The target was the type II secretion system protein GspE N-terminal domain-containing protein from Desulfuromonas sp.

Target sequence: MECSRQCLRFGELALKMGYITPEQLSTALARQEQDNRSNHHRVLGLILYDEGWMTTTQIEQVLKGVFLLPEADVSVR

Starting antibody Fv, numbered sequentially along each chain (H: marks heavy, L: light, and unprefixed residues are the target's): VH: EVQLVESGGGLVQPGGSLRLSCAASGFTFSDYIMSWVRQAPGKGPEWVANIHEHGDLTHYVDSVKGRFTISRDNAKNSLYLQMNSLRAEDTAVYYCARTEIRSNSFAYWGQGTLVTVSS VL: DIQMTQSPSSLSASVGDRVTVTCRASEFINSFLNWYQQKPGKAPKVLIYAASKLQSGVPSRFSGSGSGTDFTLTISSLQPEDFATYYCQQAHRRPYTFGQGTKLEIK

Predicted starting complex, target first:
């Protein structure tokens, strides 16, 4: 199972907002793939929270940004 | 200033119980993962347990699972460790530590409270 | 569990020396490594986080480097207050494990 488009948008925005590092994002995506192979599917945000890399407040801010900005329009919506 | 003050340590027999407390001040306690870290005499530190900001998620080192329970009361800015079925190898100084977001480093520690498990 | 092995276990040095302590992880930990200083009777104090980032309030003579499995803490010019035990700690996955320590003594 691969990270969905919404999952990738979440990761990219979290990185852009400075909440995680590229190493943390790549590690979390690798953990998600490992979980999928073991039938223990977790969304990216839950992995980042479980690892202590993001807080619930930060996750909410990123989700808000993904929801409010169309995929093709990064211009501030 | 950030302050963490542990209490509740003491001398206890194997199989006994103790409850450790940590009073936090100088920061928004409910924003941080909190940890217990212990250090046996002459040894390096050992991470024991942590609890997420809202108390919704806890983790333990395998050697204490089923015996120790970490909890928090955000209204009282307090962290707790209930220790049951204590063993000699649990003898250590127990530190309350604030776990830093992202790095999972322990930037703030209390003074520690000594737990001695001895017959 | 990820084992952290520090080298050397102890060393003697003089004020003004350049000192290097190493830490090796039993598996790949990216840059998820923290360094601590501990003096007798005190709690550990974080010096470096994320392998190379200096904690606020820590003198710039302390630096960290490395990634993957091999990490180094360097003190560029040793001061009298730097005689202590130093620990590395991995933050890659739970349980977060510490090395056994390196004791730095006055020569």
């Amino acid at each position: 199972m691969e990270c969905s488009r919404q999952c990738l948008r979440f990761g990219e925005l979290a990185l852009k907002m400075g909440y995680i590092t590229p190493e943390q994002l790549s590690t979390a995506l690798a953990r998600q793939e490992q979980d999928n192979r073991s039938n223990h599917h977790r969304v990216l945000g839950l992995i980042l929270y479980d690892e202590g890399w993001m807080t619930t407040t930060q996750i909410e801010q990123v989700l808000k940004g993904v929801f409010l900005l169309p995929e093709a329009d990064v211009s501030v919506r | 200033e950030v302050q963490l003050v542990e209490s509740g340590g003491g001398l206890v027999q194997p199989g006994g119980s103790l409850r450790l407390s940590c009073a936090a001040s100088g920061f928004t306690f409910s924003d941080y993962i909190m940890s217990w870290v212990r250090q046996a005499p002459g040894k390096g530190p050992e991470w024991v347990a942590n609890i997420h900001e809202h108390g919704d998620l806890t983790h333990y080192v395998d050697s204490v699972k089923g015996r120790f329970t970490i909890s928090r009361d955000n209204a009282k800015n307090s962290l707790y460790l209930q220790m049951n079925s204590l063993r000699a190898e649990d003898t250590a100084v127990y530190y309350c530590a604030r776990t830093e977001i992202r790095s999972n480093s322990f930037a703030y520690w209390g003074q520690g409270t000594l737990v001695t498990v001895s017959s | 569990d990820i084992q952290m092995t520090q080298s050397p276990s102890s060393l003697s040095a003089s004020v003004g020396d350049r000192v290097t302590v190493t830490c090796r992880a039993s598996e790949f930990i990216n840059s998820f490594l923290n360094w601590y200083q501990q003096k007798p009777g005190k709690a550990p104090k974080v010096l470096i986080y994320a392998a190379s980032k200096l904690q606020s309030g820590v003198p710039s003579r302390f630096s960290g480097s490395g990634s993957g499995t091999d990490f180094t803490l360097t003190i560029s010019s040793l001061q009298p207050e730097d005689f202590a035990t130093y620990y590395c700690q991995q933050a890659h996955r739970r349980p977060y494990t510490f090395g056994q320590g390196t004791k730095l003594e006055i020569k």

All structures and effects on binding described here were computed, not measured, and are at best plausible estimates.

## Variant 1

Together, H:p.Glu53Tyr, H:p.His54Phe and L:p.Arg94Asn were predicted to impair binding severely. In the parent, H:His54 in CDR-H2 hydrogen-bonded to Thr56, while L:Arg94 in CDR-L3 formed a salt bridge with Asp50. Phenylalanine cannot supply that hydrogen bond, nor asparagine that charge. The variant had no reliable pose, so these explanations remained tentative, and the parent was kept.

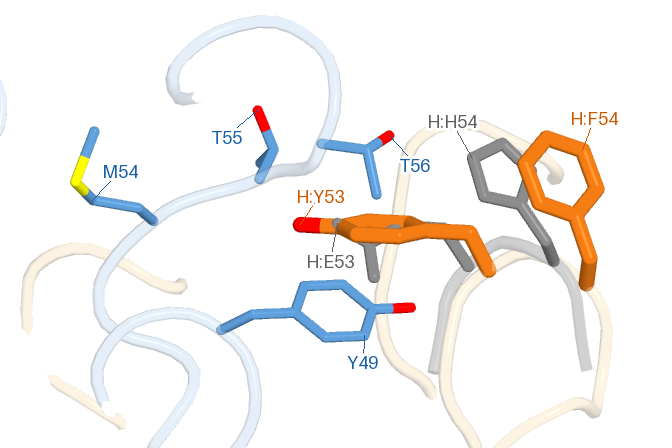
H:p.Glu53Tyr and H:p.His54Phe overlaid on the parent's pose near Tyr49, Thr55 and Thr56, with old side chains gray, new ones orange and target residues blue. The close-ups each come from a single predicted structure, whose polar contacts are dashed; some don't hold up in repeat predictions, and the text doesn't count them.

## Variant 2

The predicted effect of H:p.Ile101Ser with L:p.Arg93Asn was negative. H:Ile101 in CDR-H3 had rested against Thr55, whereas L:Arg93 only grazed Arg31. The complex could not be modelled with confidence, leaving the cause unclear, and the pair was dropped.

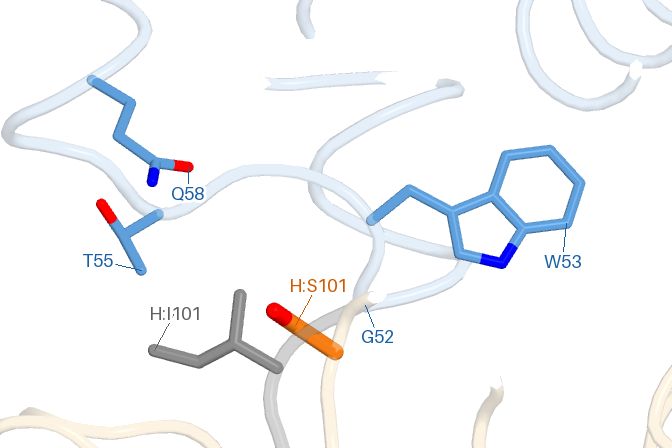
H:p.Ile101Ser beside Gly52, Trp53 and Thr55.

## Variant 3

Combining H:p.His52Gln, H:p.Glu53Asp and H:p.Ile101Ser was predicted to improve binding. Where H:His52 had lain against Tyr49 and Asp50, glutamine kept the Tyr49 packing and hydrogen-bonded to the backbone of Tyr49 and Met54. H:Glu53 had made little contact, but the shorter aspartate packed against Thr55 and Thr56 and hydrogen-bonded to both backbone and side chains of Thr56 and Thr57. These threonines begin a helix, where exposed amide groups typically welcome a carboxylate.

H:Ser101 lay against Trp53, its backbone bonded to Gln24, and H:Ile33 gained packing on Gly52 and Thr55, although H:His54 lost its hydrogen bond. Serine had also appeared in variant 2, so its effect may have depended on its partners. No substitution could be credited alone, and all three entered the new parent.

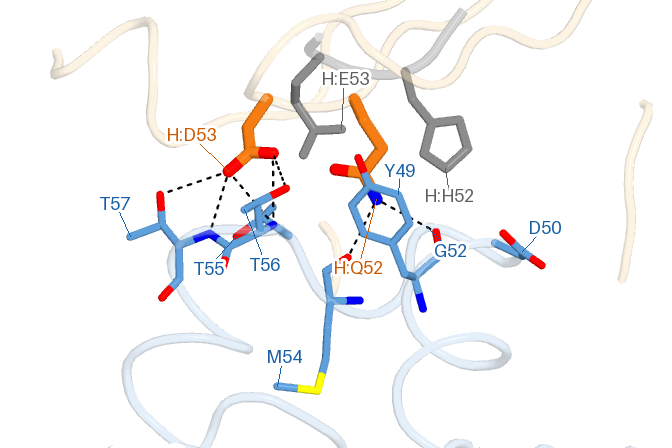
H:p.His52Gln and H:p.Glu53Asp with Tyr49, Met54, Thr56 and Thr57.

## Variant 4

H:p.Ile33Gln and H:p.Arg102His were jointly predicted to weaken binding. Glutamine in CDR-H1 added a hydrogen bond to the Gly52 backbone but gave up isoleucine's packing on Thr55. Histidine kept the main-chain bond to Gln24 while losing arginine's contacts with Gly18 and Tyr19. The new polar contacts apparently did not repay these losses, and the parent stood.

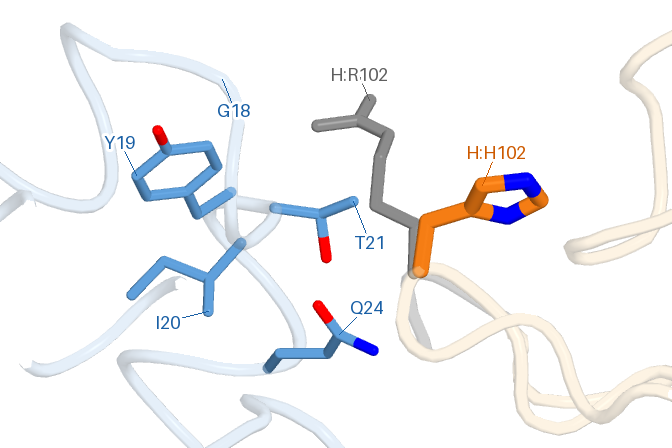
H:p.Arg102His near Gly18, Tyr19 and Gln24.

## Variant 5

With H:p.Asp53Glu and H:p.Leu57Arg, the predicted effect was strongly negative. No dependable pose emerged. Glutamate retained the charge but had scarcely engaged the threonines in the starting design, suggesting that length mattered. Arginine also replaced a hydrophobic contact with Tyr49 by a flexible, charged side chain. Neither was retained.

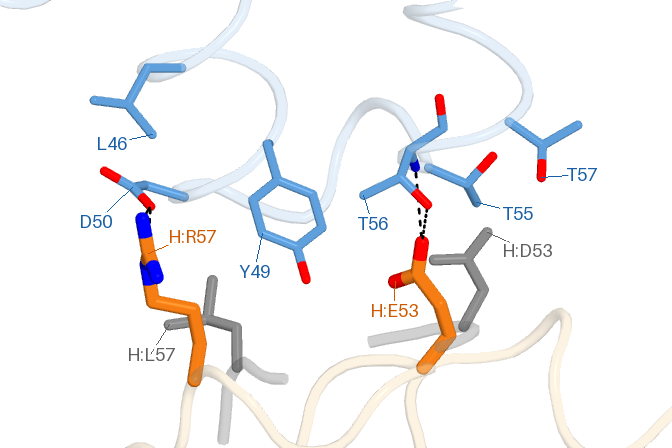
H:p.Asp53Glu and H:p.Leu57Arg near Tyr49, Thr56 and Thr57.

## Variant 6

Binding was predicted to weaken greatly with H:p.Asp53Asn and H:p.Arg102Tyr. Asparagine matches aspartate in size but is neutral, and may have suited the start of the helix less well. Tyrosine put a rigid ring where arginine had reached the Gly18 backbone. With the pose uncertain, their effects could not be separated, and the parent remained.

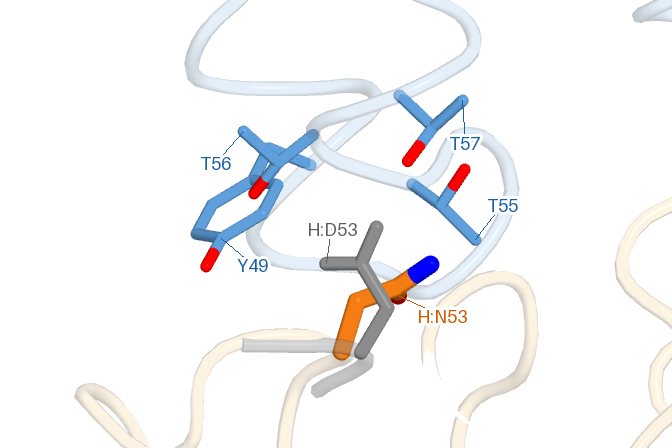
H:p.Asp53Asn overlaid on the parent's pose beside Thr55, Thr56 and Thr57.

## Variant 7

The set H:p.Asp56Ile, H:p.Ser101Asp and H:p.Ser103Asp was predicted to impair binding sharply. Isoleucine could not reproduce the hydrogen bond from H:Asp56 to Tyr49. The new aspartates placed charges where serines had lain by Trp53 and Gln24, possibly at a cost in desolvation. No trustworthy pose was available to test this idea, and the set was discarded.

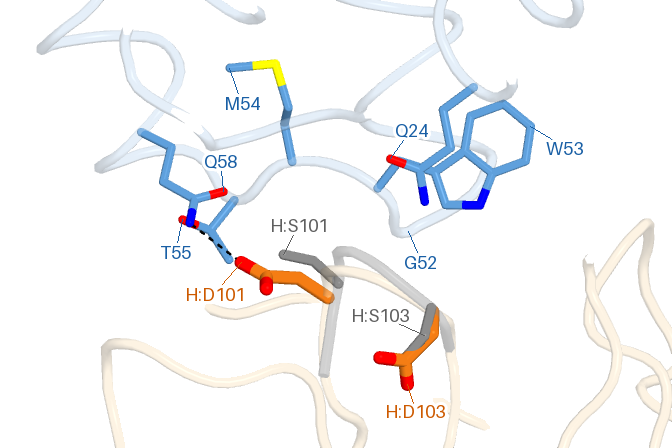
H:p.Ser101Asp and H:p.Ser103Asp near Gln24 and Trp53.

## Variant 8

H:p.Asp53Leu with H:p.Ser101Arg had a large negative predicted effect. Leucine packed against Tyr49, abandoning aspartate's hydrogen bonds to Thr56 and Thr57. Arginine merely brushed Gly52 and Thr55, without serine's contacts to Gln24 and Trp53. H:Ile33 also lost its packing and H:Gln52 its bond to Met54, suggesting that the heavy chain had been unseated. The parent was kept.

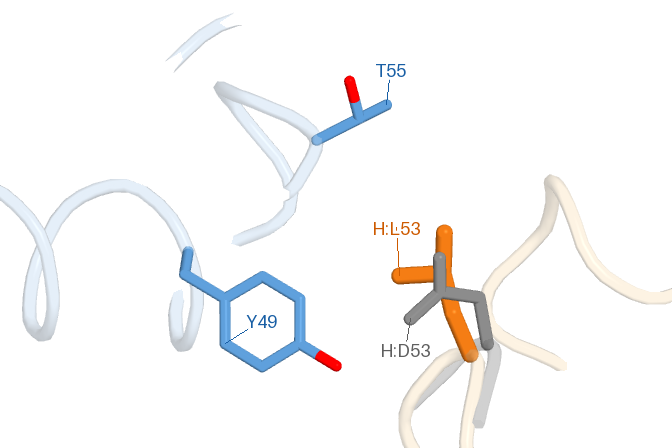
H:p.Asp53Leu near Tyr49 and Thr55, with the parent overlaid on the variant's pose.

## Variant 9

Pairing H:p.Asp53Asn with L:p.Phe32Tyr was predicted to weaken binding substantially. L:Phe32 in CDR-L1 had nestled among Glu23, Gln24, Thr27 and Trp53, where an added hydroxyl might have been hard to accommodate. However, the pose was unreliable, and the asparagine shared with variant 6 could also have explained the result. Neither substitution went forward.

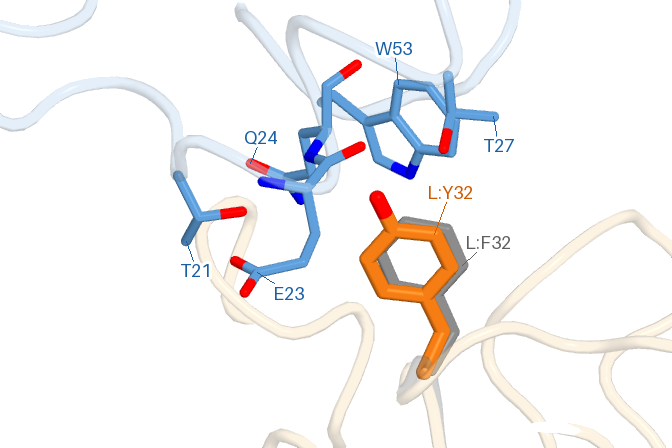
L:p.Phe32Tyr overlaid on the parent's pose among Glu23, Gln24, Thr27 and Trp53.

## Variant 10

On its own, H:p.Ser101Leu was predicted to impair binding. Leucine packed more widely than serine, across Trp53, Met54 and Thr55, but the main-chain bond to Gln24 disappeared. As in variant 8, H:Ile33 lost its packing and H:Gln52 its bond to Met54. Despite new contacts elsewhere in CDR-H2, bulk here seemed to displace useful neighbours, and serine stayed.

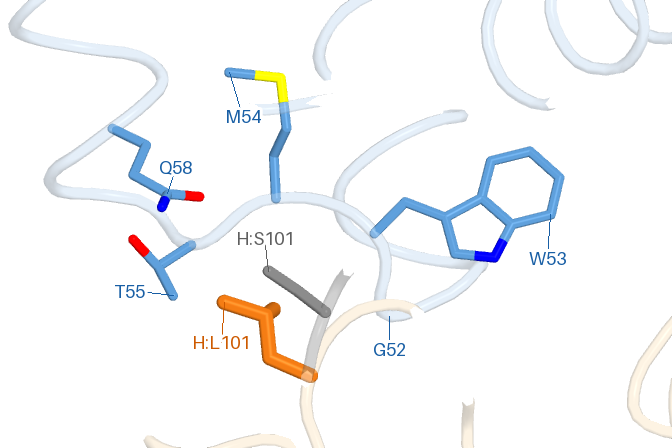
H:p.Ser101Leu beside Trp53, Met54 and Thr55.

## Variant 11

For H:p.Ile33Arg with H:p.Arg102Pro, the predicted effect was severely negative. Arginine brought length and charge to a position that had packed against Gly52 and Thr55. Proline restricts the backbone and lacks an amide hydrogen, so it may have disrupted the main-chain bond to Gln24. No convincing pose was obtained, and the parent was unchanged.

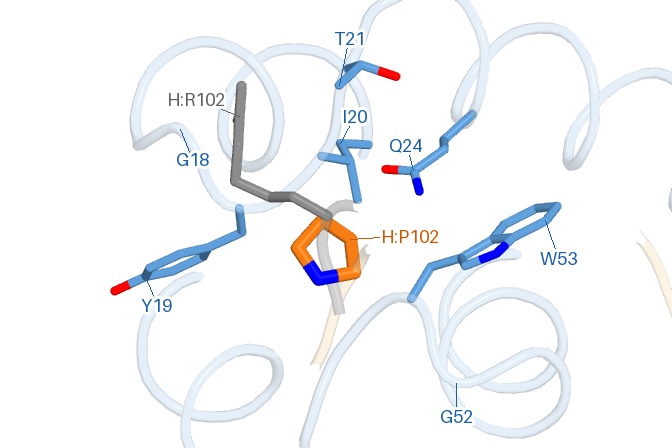
H:p.Arg102Pro near Tyr19, Ile20 and Gln24.

## Variant 12

H:p.Asp53Pro and L:p.His92Phe together were predicted to impair binding greatly. Proline made only marginal contact with Thr55 and none of aspartate's hydrogen bonds, while H:Ile33 and H:Gln52 lost their contacts with Thr55 and Met54, respectively. Phenylalanine exchanged histidine's side-chain bond to Arg31 for packing on Thr27, preserving the main-chain bond to Arg31. Proline seemed the likelier cause, but both were dropped.

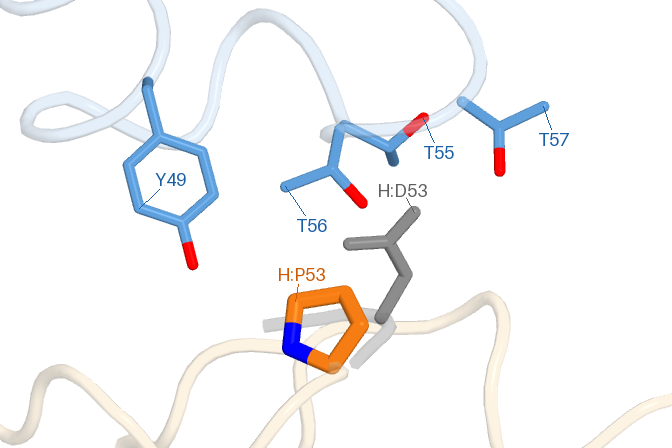
H:p.Asp53Pro near Thr55, Thr56 and Thr57.

## Variant 13

L:p.His92Tyr alone was predicted to strengthen binding. Tyrosine gave up histidine's side-chain hydrogen bond to Arg31, kept the main-chain bond and packed against Thr27. Covering this helix surface with a larger ring was presumably worth more than a polar contact for which water competes. Phenylalanine had made the same exchange in variant 12, adding to the suspicion of proline there. This variant became the parent.

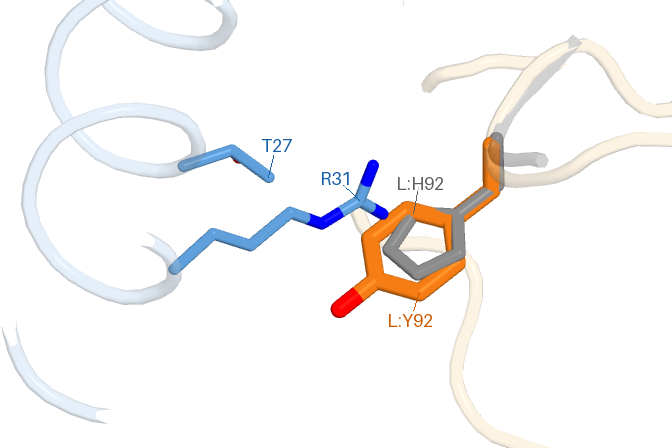
L:p.His92Tyr beside Thr27 and Arg31.

## Variant 14

The combination of H:p.Ser103Thr and L:p.Tyr92Val was predicted to weaken binding markedly. Threonine, like serine, hardly met Gln24. Valine lost tyrosine's contacts with Thr27 and Arg31, probably because it was too short to lie along the helix. H:Ser101 also traded its bond to Gln24 for one to Gln58. The parent was retained.

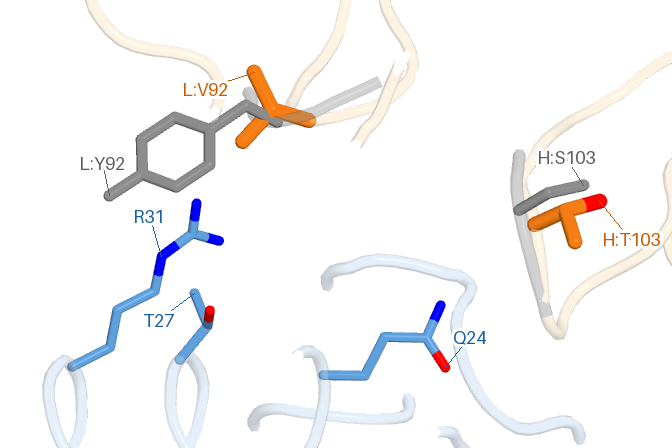
L:p.Tyr92Val and H:p.Ser103Thr near Gln24, Thr27 and Arg31.

## Variant 15

A large negative effect was predicted for H:p.Asn104Pro, L:p.Phe32Leu and L:p.Tyr92Asn together. Proline replaced a hydrogen bond to the Glu51 backbone with packing on Trp53. Leucine retained Gln24 and Trp53 but no longer reached Glu23 or Thr27, and asparagine lost both the Thr27 packing and the bond to Arg31. Removing both rings appeared to loosen the hold on that helix, and H:Arg102 also lost its bond to Gln24. None was adopted.

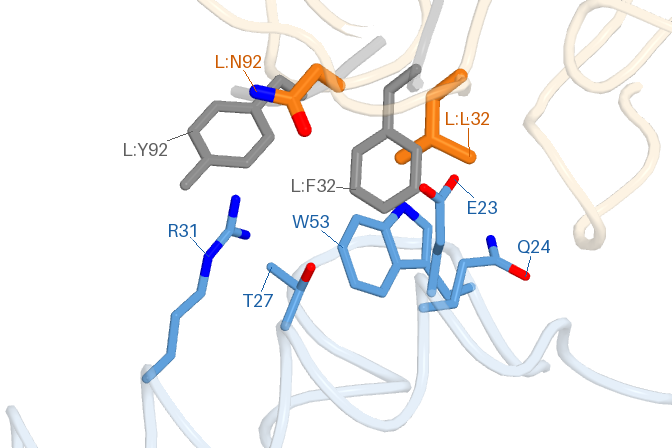
L:p.Phe32Leu and L:p.Tyr92Asn near Glu23, Thr27, Arg31 and Trp53.

## Variant 16

The single substitution H:p.His54Glu was predicted to impair binding. Glutamate packed against Thr56 as histidine had, but brought its negative charge close to Glu60. Repulsion was the likely explanation, and histidine was kept.

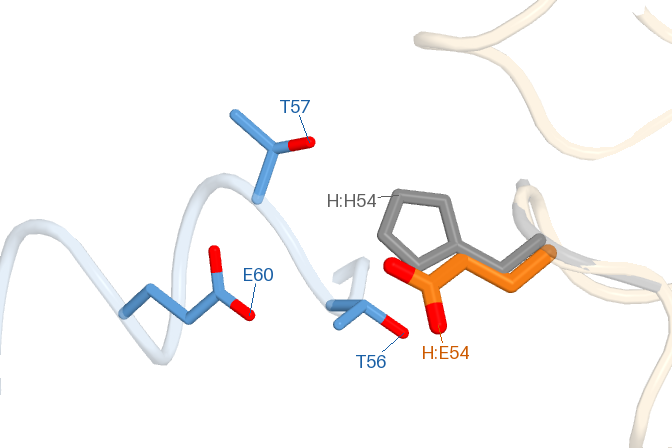
H:p.His54Glu near Thr56 and Glu60.

## Variant 17

H:p.Arg102Leu with H:p.Asn104Thr was predicted to improve binding. In this parent, arginine hydrogen-bonded to the backbone of Gly18 and Ile20; leucine instead packed against Tyr19 and Ile20, preserving the main-chain bond to Gln24. Threonine lost asparagine's bond to Glu51 and only skimmed Trp53. A flexible aliphatic side chain may have fitted this hydrophobic patch better than the rings tried earlier, though leucine was never tested alone. Both substitutions were kept.

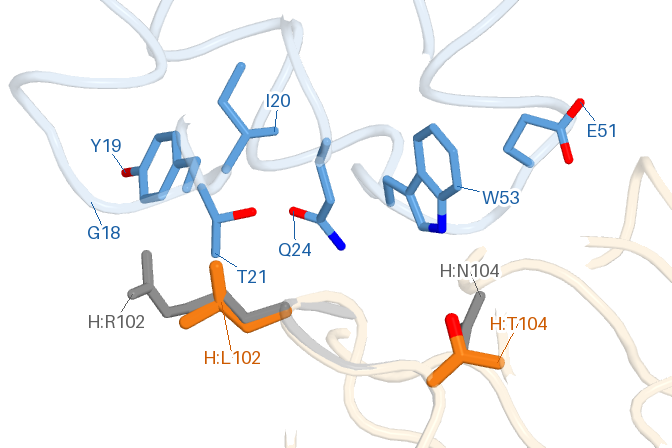
H:p.Arg102Leu and H:p.Asn104Thr near Tyr19, Ile20, Glu51 and Trp53.

## The resulting design

Variant 17 was the best overall, with a confidently modelled interface and much stronger predicted binding than the starting design. It carried H:p.His52Gln, H:p.Glu53Asp, H:p.Ile101Ser, H:p.Arg102Leu, H:p.Asn104Thr and L:p.His92Tyr.

Final sequence: VH: EVQLVESGGGLVQPGGSLRLSCAASGFTFSDYIMSWVRQAPGKGPEWVANIQDHGDLTHYVDSVKGRFTISRDNAKNSLYLQMNSLRAEDTAVYYCARTESLSTSFAYWGQGTLVTVSS VL: DIQMTQSPSSLSASVGDRVTVTCRASEFINSFLNWYQQKPGKAPKVLIYAASKLQSGVPSRFSGSGSGTDFTLTISSLQPEDFATYYCQQAYRRPYTFGQGTKLEIK

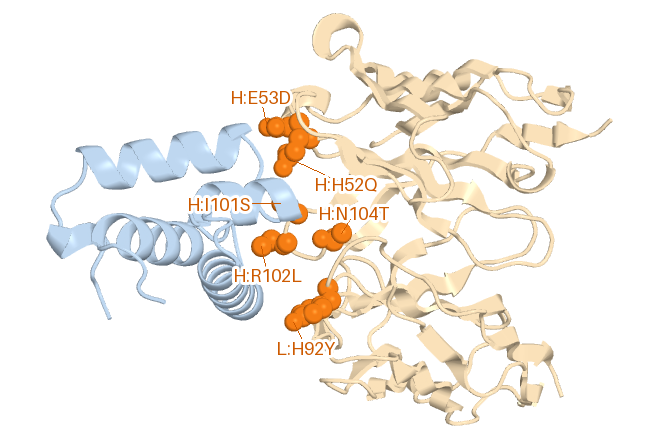
The final complex, with the target pale blue, the binder pale orange and side chains differing from the start as orange spheres.

Along the target's Tyr49 to Thr57 segment, the predictions favored precisely placed polar groups: H:Gln52 against the backbone, and a short carboxylate, H:Asp53, at Thr56 and Thr57. Around them, H:Ile33 and H:Leu57 supplied packing, H:Asp56 bonded to Tyr49, and L:Arg94 ended up paired with Glu51. Elsewhere they favored aromatic rings at L:Phe32 and L:Tyr92 over the Glu23 to Arg31 helix, a small H:Ser101 beside Trp53, and aliphatic H:Leu102 on Tyr19 and Ile20, with main-chain bonds to Gln24 and Arg31 intact.

The predictions disfavored bulk at H:Ser101 and negative charge at H:His54, near Glu60. They also argued against replacing H:Asp53 or H:Ile33, or shrinking the light-chain rings, although those changes were only tested in combination with others.